Side-chain replacements in a minibinder against a bacterial PemK/MazF toxin

The target was a bacterial type II toxin-antitoxin system toxin of the PemK/MazF family.

Target sequence: MLRKTKRKIVLAPFPFDDLSSDKIRPALRLTRIIGTHRQTVLAYITSKVPPSPLTSDLILDSSHPDFALTGLKITSTLRIHLLYTIANDHILRELGELPPAFDAEVDERLRSLFELAS

Starting binder sequence: MEKRYETENAVAIARIERSGGKVRITADAVSKRSGERPRGSMVLNEADYTEGMIRQQAMALAYLLMSDYEN

Here is the predicted structure of the unmutated complex.
Amino acid sequence: MLRKTKRKIVLAPFPFDDLSSDKIRPALRLTRIIGTHRQTVLAYITSKVPPSPLTSDLILDSSHPDFALTGLKITSTLRIHLLYTIANDHILRELGELPPAFDAEVDERLRSLFELAS
Amino acid sequence: MEKRYETENAVAIARIERSGGKVRITADAVSKRSGERPRGSMVLNEADYTEGMIRQQAMALAYLLMSDYEN
Repeated sequence: MLRKTKRKIVLAPFPFDDLSSDKIRPALRLTRIIGTHRQTVLAYITSKVPPSPLTSDLILDSSHPDFALTGLKITSTLRIHLLYTIANDHILRELGELPPAFDAEVDERLRSLFELAS
Repeated sequence: MEKRYETENAVAIARIERSGGKVRITADAVSKRSGERPRGSMVLNEADYTEGMIRQQAMALAYLLMSDYEN
């Protein structure tokens, strides 16, 4: 029952200083604005491709014909198990969007996080 | 550990349980309007994540579940 929103790739602060030397990173915005604190849920994107990707990883391959829609520069990994919230007005800018060809793969990985009946 | 989150339209409780080098994060939400009770869970290797990351995952899962009930 997860309501769809247009999935944008955004440049946003990563909220944990202890995770990386870079505090600002690309992320996939998963939700509309939530609650009185106007937060949104982001999924982490890294330019590293893990040698043994998890089932929750999705490779955004730069050779894909729609890759340019993402606004990313190189093959990247969307880590759907690495979620975080921020205030929506902390998003610095939109880089692009998730290509429609990847929507079902994102849905499948998100669904594996939920115990909802189909 | 257990923490409650609330919006105008939903409540969620997130829980963090640690065992055997694993962290299990669960979240259970309830829609105030419909009474729907979505649930989510994930398992992480504790060695790969800081406590701040683990707590943020719990909050994010709770917010993700509640997001279906926002206007």

All structures here were computed, and every verdict on binding rests on a predicted score for the interface, with nothing measured.

The M42→V variant was superior by the score to the starting binder. On the binder's fourth strand, methionine had packed against the target's L113. Valine reached F114 as well, and the neighbouring binder S41 gained a backbone hydrogen bond to F114, although binder L64 lost its contact there. A compact, branched residue probably helped this strand lie against the target. The variant became the parent sequence.

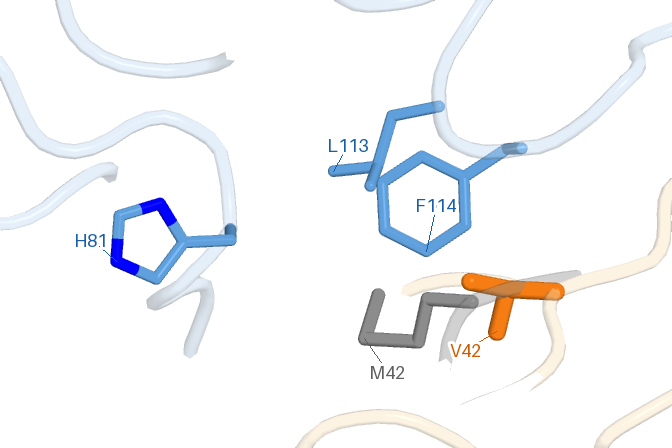
M42→V near the target's L113 and F114, with the old side chain gray, the new one orange and target residues blue. Dashes in these pictures mark polar contacts in a single prediction; the text follows the consensus of the predictions, so the two can differ.

S41→V, next door, proved far inferior. Besides its backbone bond to the target's F114, serine had hydrogen-bonded to E115. Valine has no hydroxyl to offer, which may have mattered, but the variant could not be placed reliably on the target, so the cause remained uncertain.

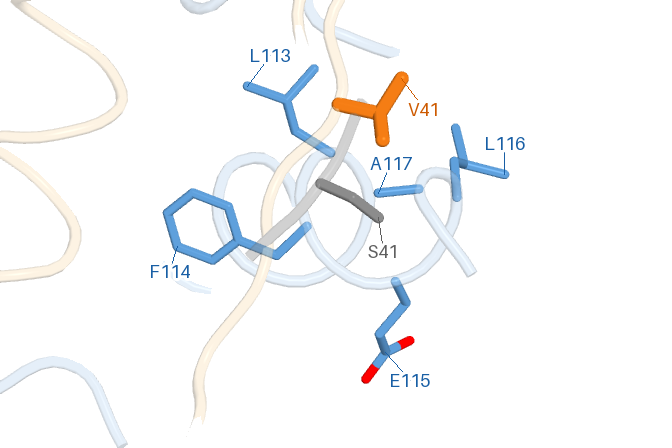
S41→V beside target residues L113 to A117.

L64→K, in the binder's helix, also scored far below the parent sequence. Leucine had only grazed the target's T31, V41 and L110, and the lysine variant yielded no dependable complex. A charge was presumably hard to accommodate in these largely nonpolar surroundings.

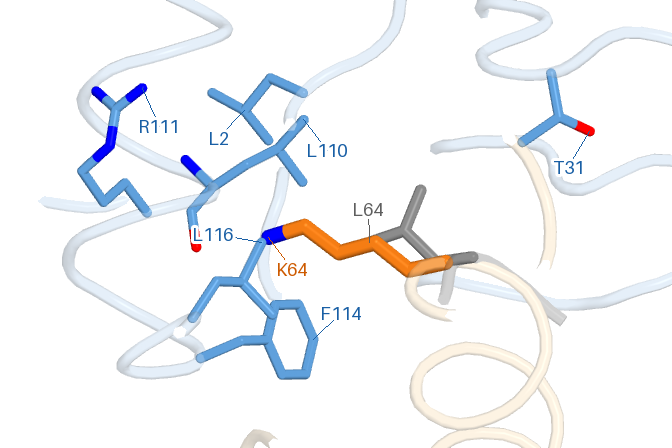
L64→K laid onto the parent's pose, near the target's T31, L110 and F114.

By the score, Q56→N was inferior. This helix glutamine had packed against the target's F16 and Y84 and hydrogen-bonded to the backbone of T85. Asparagine, one methylene shorter, kept the Y84 and T85 contacts but lost F16, suggesting that reach mattered here. A new contact between binder M53 and target F14 did not compensate.

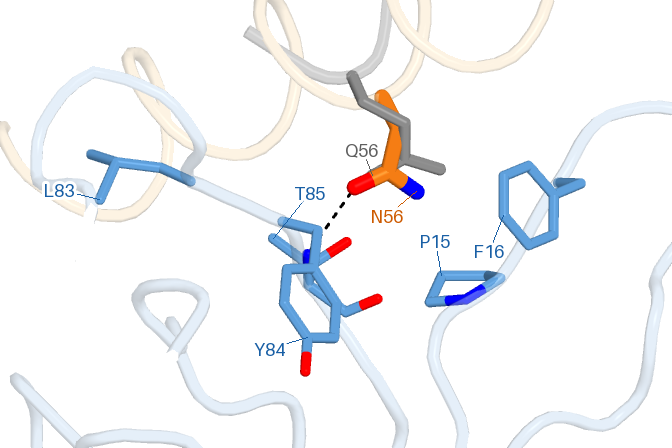
Q56→N with the target's F16, Y84 and T85.

The L64→V variant was far inferior. Valine packed against the target's V41 and F114, where leucine's contacts had been marginal, while binder V42 lost F114. The contacts did not readily explain so large a drop, though valine's weaker preference for helices may have contributed.

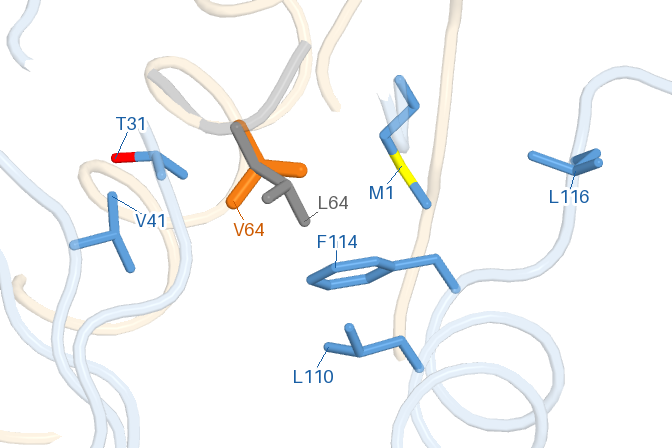
L64→V among the target's T31, V41, L110 and F114.

E36→F, in a binder loop, came out inferior to the parent sequence. Neither residue touched the target consistently. Elsewhere, binder M59 and L64 gained packing, while binder E70 lost its hydrogen bond to the backbone of target G35. Any effect was probably indirect.

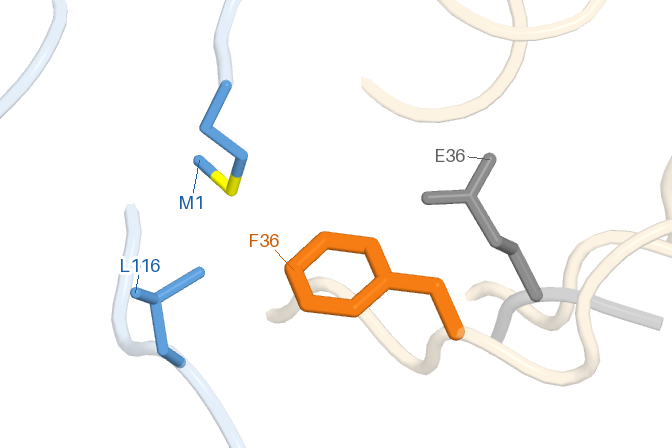
E36→F with the target's M1 and L116.

Shortening the acid near the binder's C terminus, E70→D, gave an inferior score. Glutamate had packed against the target's R32 and I34, with hydrogen bonds from its own backbone to R32 and to the backbone of G35. Aspartate only brushed I34 and G35, and binder R39 lost a backbone bond to target A117. The charge was unchanged, so the missing length was the likely problem.

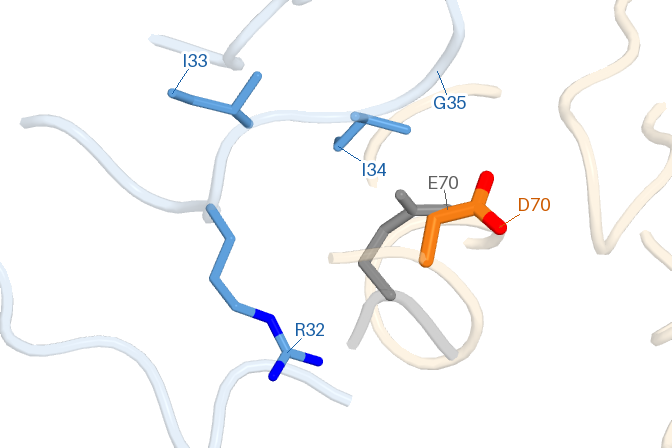
E70→D beside the target loop from R32 to G35.

A60→Y was far inferior by the score. The helix alanine had sat against the target's L83 and Y84, and with tyrosine no convincing binding arrangement emerged. Most likely the helix approached too closely here to leave room for a ring.

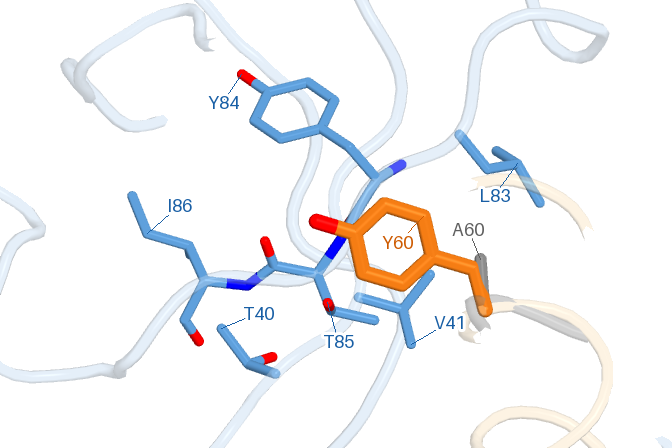
A60→Y laid onto the parent's pose, near the target's L83, Y84 and T85.

The score for Y69→I was far inferior as well. Neither side chain at this helix position made a persistent target contact. Binder M59 and L64 gained packing, and the adjacent E70 lost its bond to target G35. Tyrosine may have supported the binder's own fold, but the interface contacts left the size of the loss unexplained.

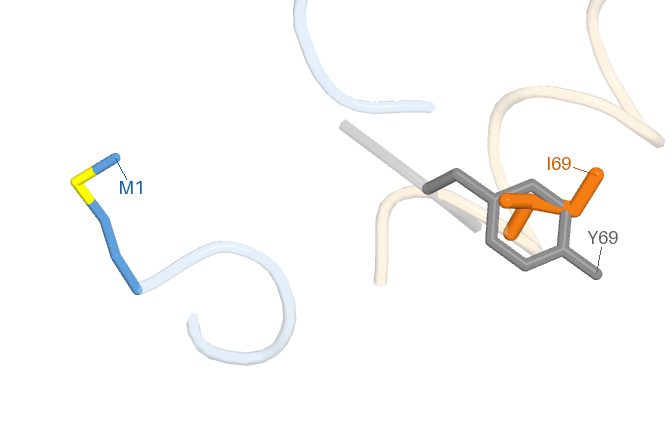
Y69→I with the target's M1.

L61→R produced a far inferior variant. Leucine had packed from the helix against the target's F114, whereas the arginine variant had no trustworthy placement. Putting a long, charged side chain into that hydrophobic contact was plausibly costly.

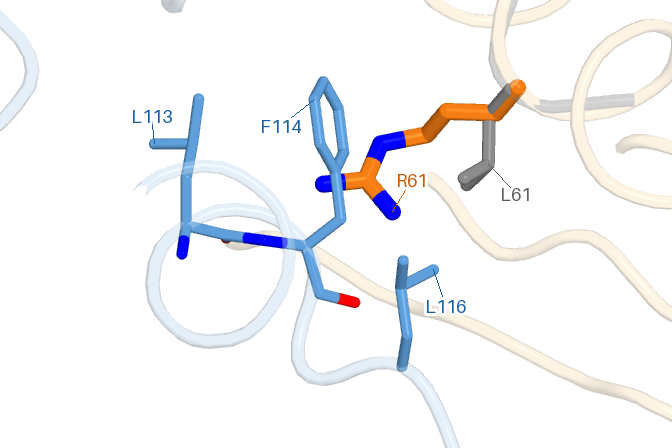
L61→R laid onto the parent's pose, near the target's L113, F114 and L116.

With E70→M, the score was far inferior to that of the parent sequence. Methionine retained packing on the target's I34 but lost the R32 contacts and the G35 hydrogen bond, and binder D68 came away from target M1. Taken with the aspartate result, this suggested that the site needed both glutamate's length and its polar tip.

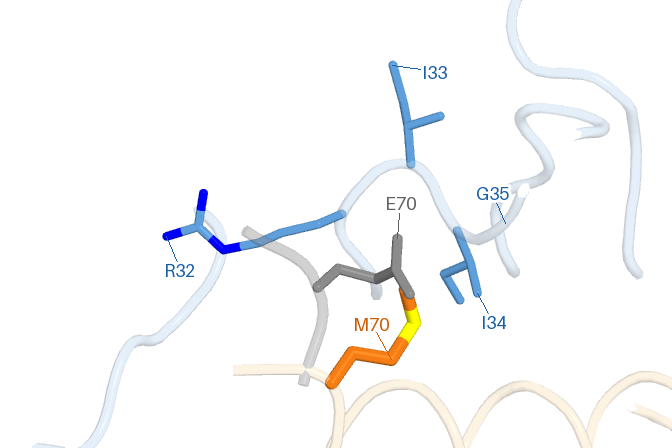
E70→M with the target's R32, I34 and G35.

L61→V was likewise far inferior. Valine still packed against the target's F114, but the binder's fourth strand lost hydrogen bonds from R39 to target A117 and from S41 to target F114 and E115. Since arginine had also fared badly, leucine's particular shape and nonpolar bulk seemed to help hold this region together.

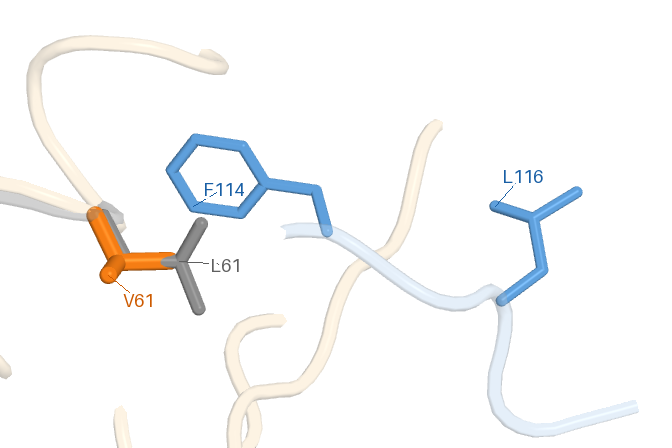
L61→V beside the target's F114 and L116.

Q56→R was superior by the score. In place of glutamine's contacts with the target's F16, Y84 and T85, arginine packed on P15, hydrogen-bonded to its backbone and formed a salt bridge with D17. Binder M53 lost F16 but gained a backbone bond to D17, and binder M59 packed on T85. A long, positive side chain apparently suited this acidic loop, consistent with the shorter asparagine doing poorly. The replacement joined V42 in the parent sequence.

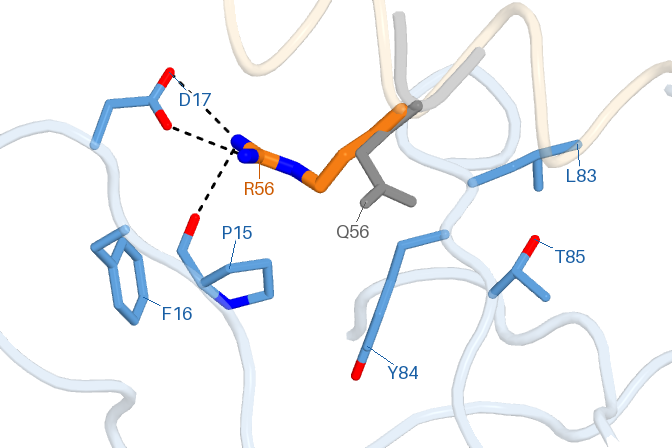
Q56→R with the target's P15, D17, Y84 and T85.

D68→L, late in the helix, gave a far inferior result. Aspartate had packed against the target's first three residues and hydrogen-bonded to the backbone of L2 and R3. Leucine kept only a bond from its own backbone, shifted from target R3 to K4, and several contacts elsewhere disappeared. The carboxylate probably anchored the target's N terminus by accepting hydrogen bonds, which a hydrocarbon cannot do.

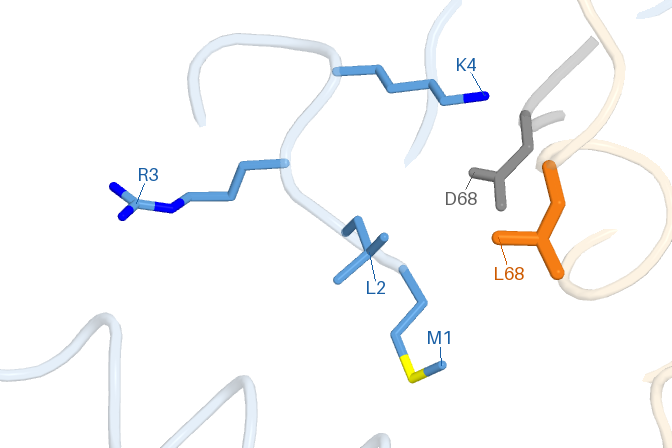
D68→L beside target residues M1 to K4.

The V42→T variant was superior to its parent by the score. Threonine kept the packing on the target's F114 and exchanged packing on L113 for a hydrogen bond to its backbone. Binder L64 regained F114, while the binder's R39, S41 and A60 each lost a contact. Threonine is shaped much like valine, so its hydroxyl was the likely advantage. T42 was carried forward alongside R56.

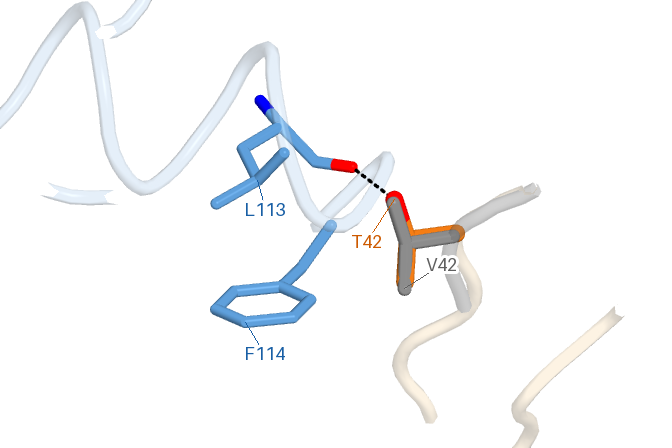
V42→T with the target's L113 and F114.

L64→F was far inferior by the score. Leucine in this parent packed only on the target's F114, and phenylalanine added L2, T31 and L110, but binder D68 lost its bond to the target's L2 backbone. The ring may have crowded that anchor. With lysine and valine also far inferior, the position appeared to need leucine's fit more than extra contacts.

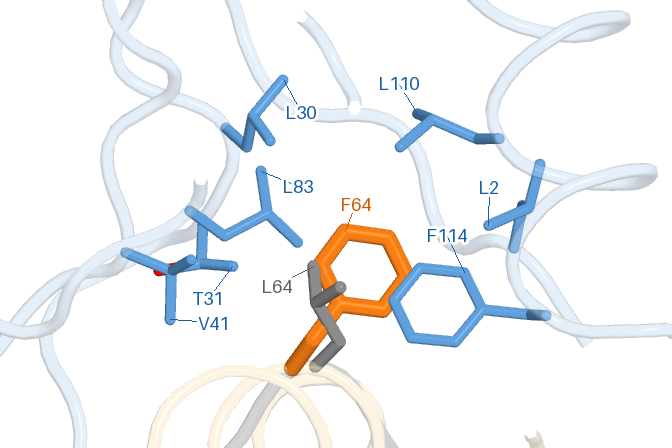
L64→F among the target's L2, T31, L110 and F114.

R39→E, on the binder's fourth strand, left the score essentially unchanged. Both residues merely skimmed the target's E115 and L116, so the charge here seemed unimportant. The parent sequence kept its arginine.

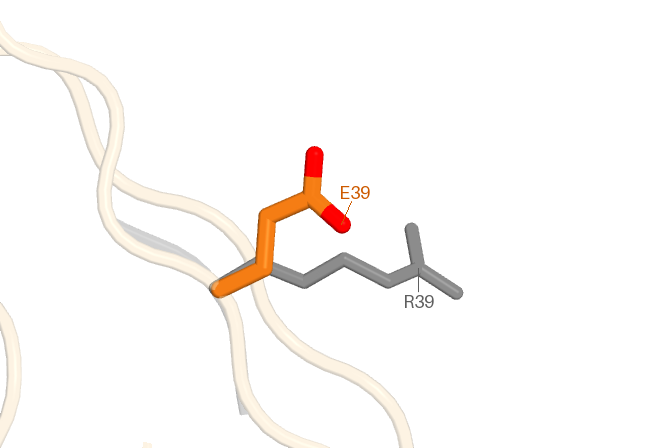
R39→E, with no target residue near enough to be drawn.

T42→I scored as inferior. Isoleucine packed on the target's L113 and F114 but lacked threonine's hydrogen bond to the L113 backbone, and binder L64 lost F114. The contacts of binder R39, S41 and A60 returned without making up the difference, which again pointed to the value of a small side chain with a hydroxyl.

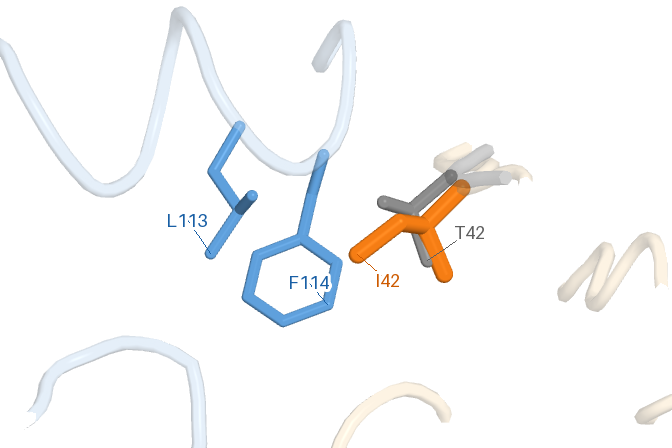
T42→I with the target's L113 and F114.

The best design overall therefore carried M42→T + Q56→R. It was far superior to the starting binder by the score, and its interface was predicted with confidence.

Final binder sequence: MEKRYETENAVAIARIERSGGKVRITADAVSKRSGERPRGSTVLNEADYTEGMIRRQAMALAYLLMSDYEN

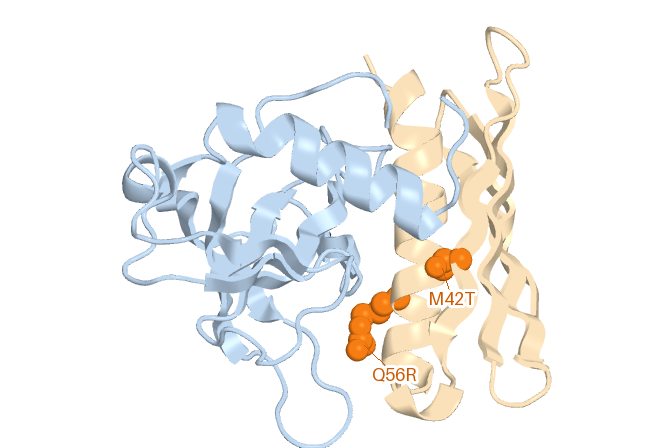
The final complex, with the target pale blue, the binder pale orange and the side chains that differ from the start as orange spheres.

The predictions favored a binder that surrounded the target's F114 with well-fitted side chains and made polar contacts along its exposed backbone. Near F114, that meant leucines at binder positions 61 and 64, serine at 41, and a small branched residue at 42, best of all threonine bonding to the target's L113 backbone. Along the helix, they favored alanine at 60 against target L83 and arginine at 56 reaching target P15 and D17. Near the binder's C terminus, they favored aspartate at 68 for the target's N terminus and glutamate at 70 for its R32 to G35 loop. Binder Q57, M59, Y63 and S67 also lay in the modelled interface but were never varied.

The replacements to avoid, by these predictions, were charges or changes of size at the two leucines, bulk at 60, shorter side chains at 56 and 70, and nonpolar residues at 41, 68 or 70. Binder E36 and Y69 were also better left alone despite making no lasting target contact, whereas position 39 tolerated a reversal of charge.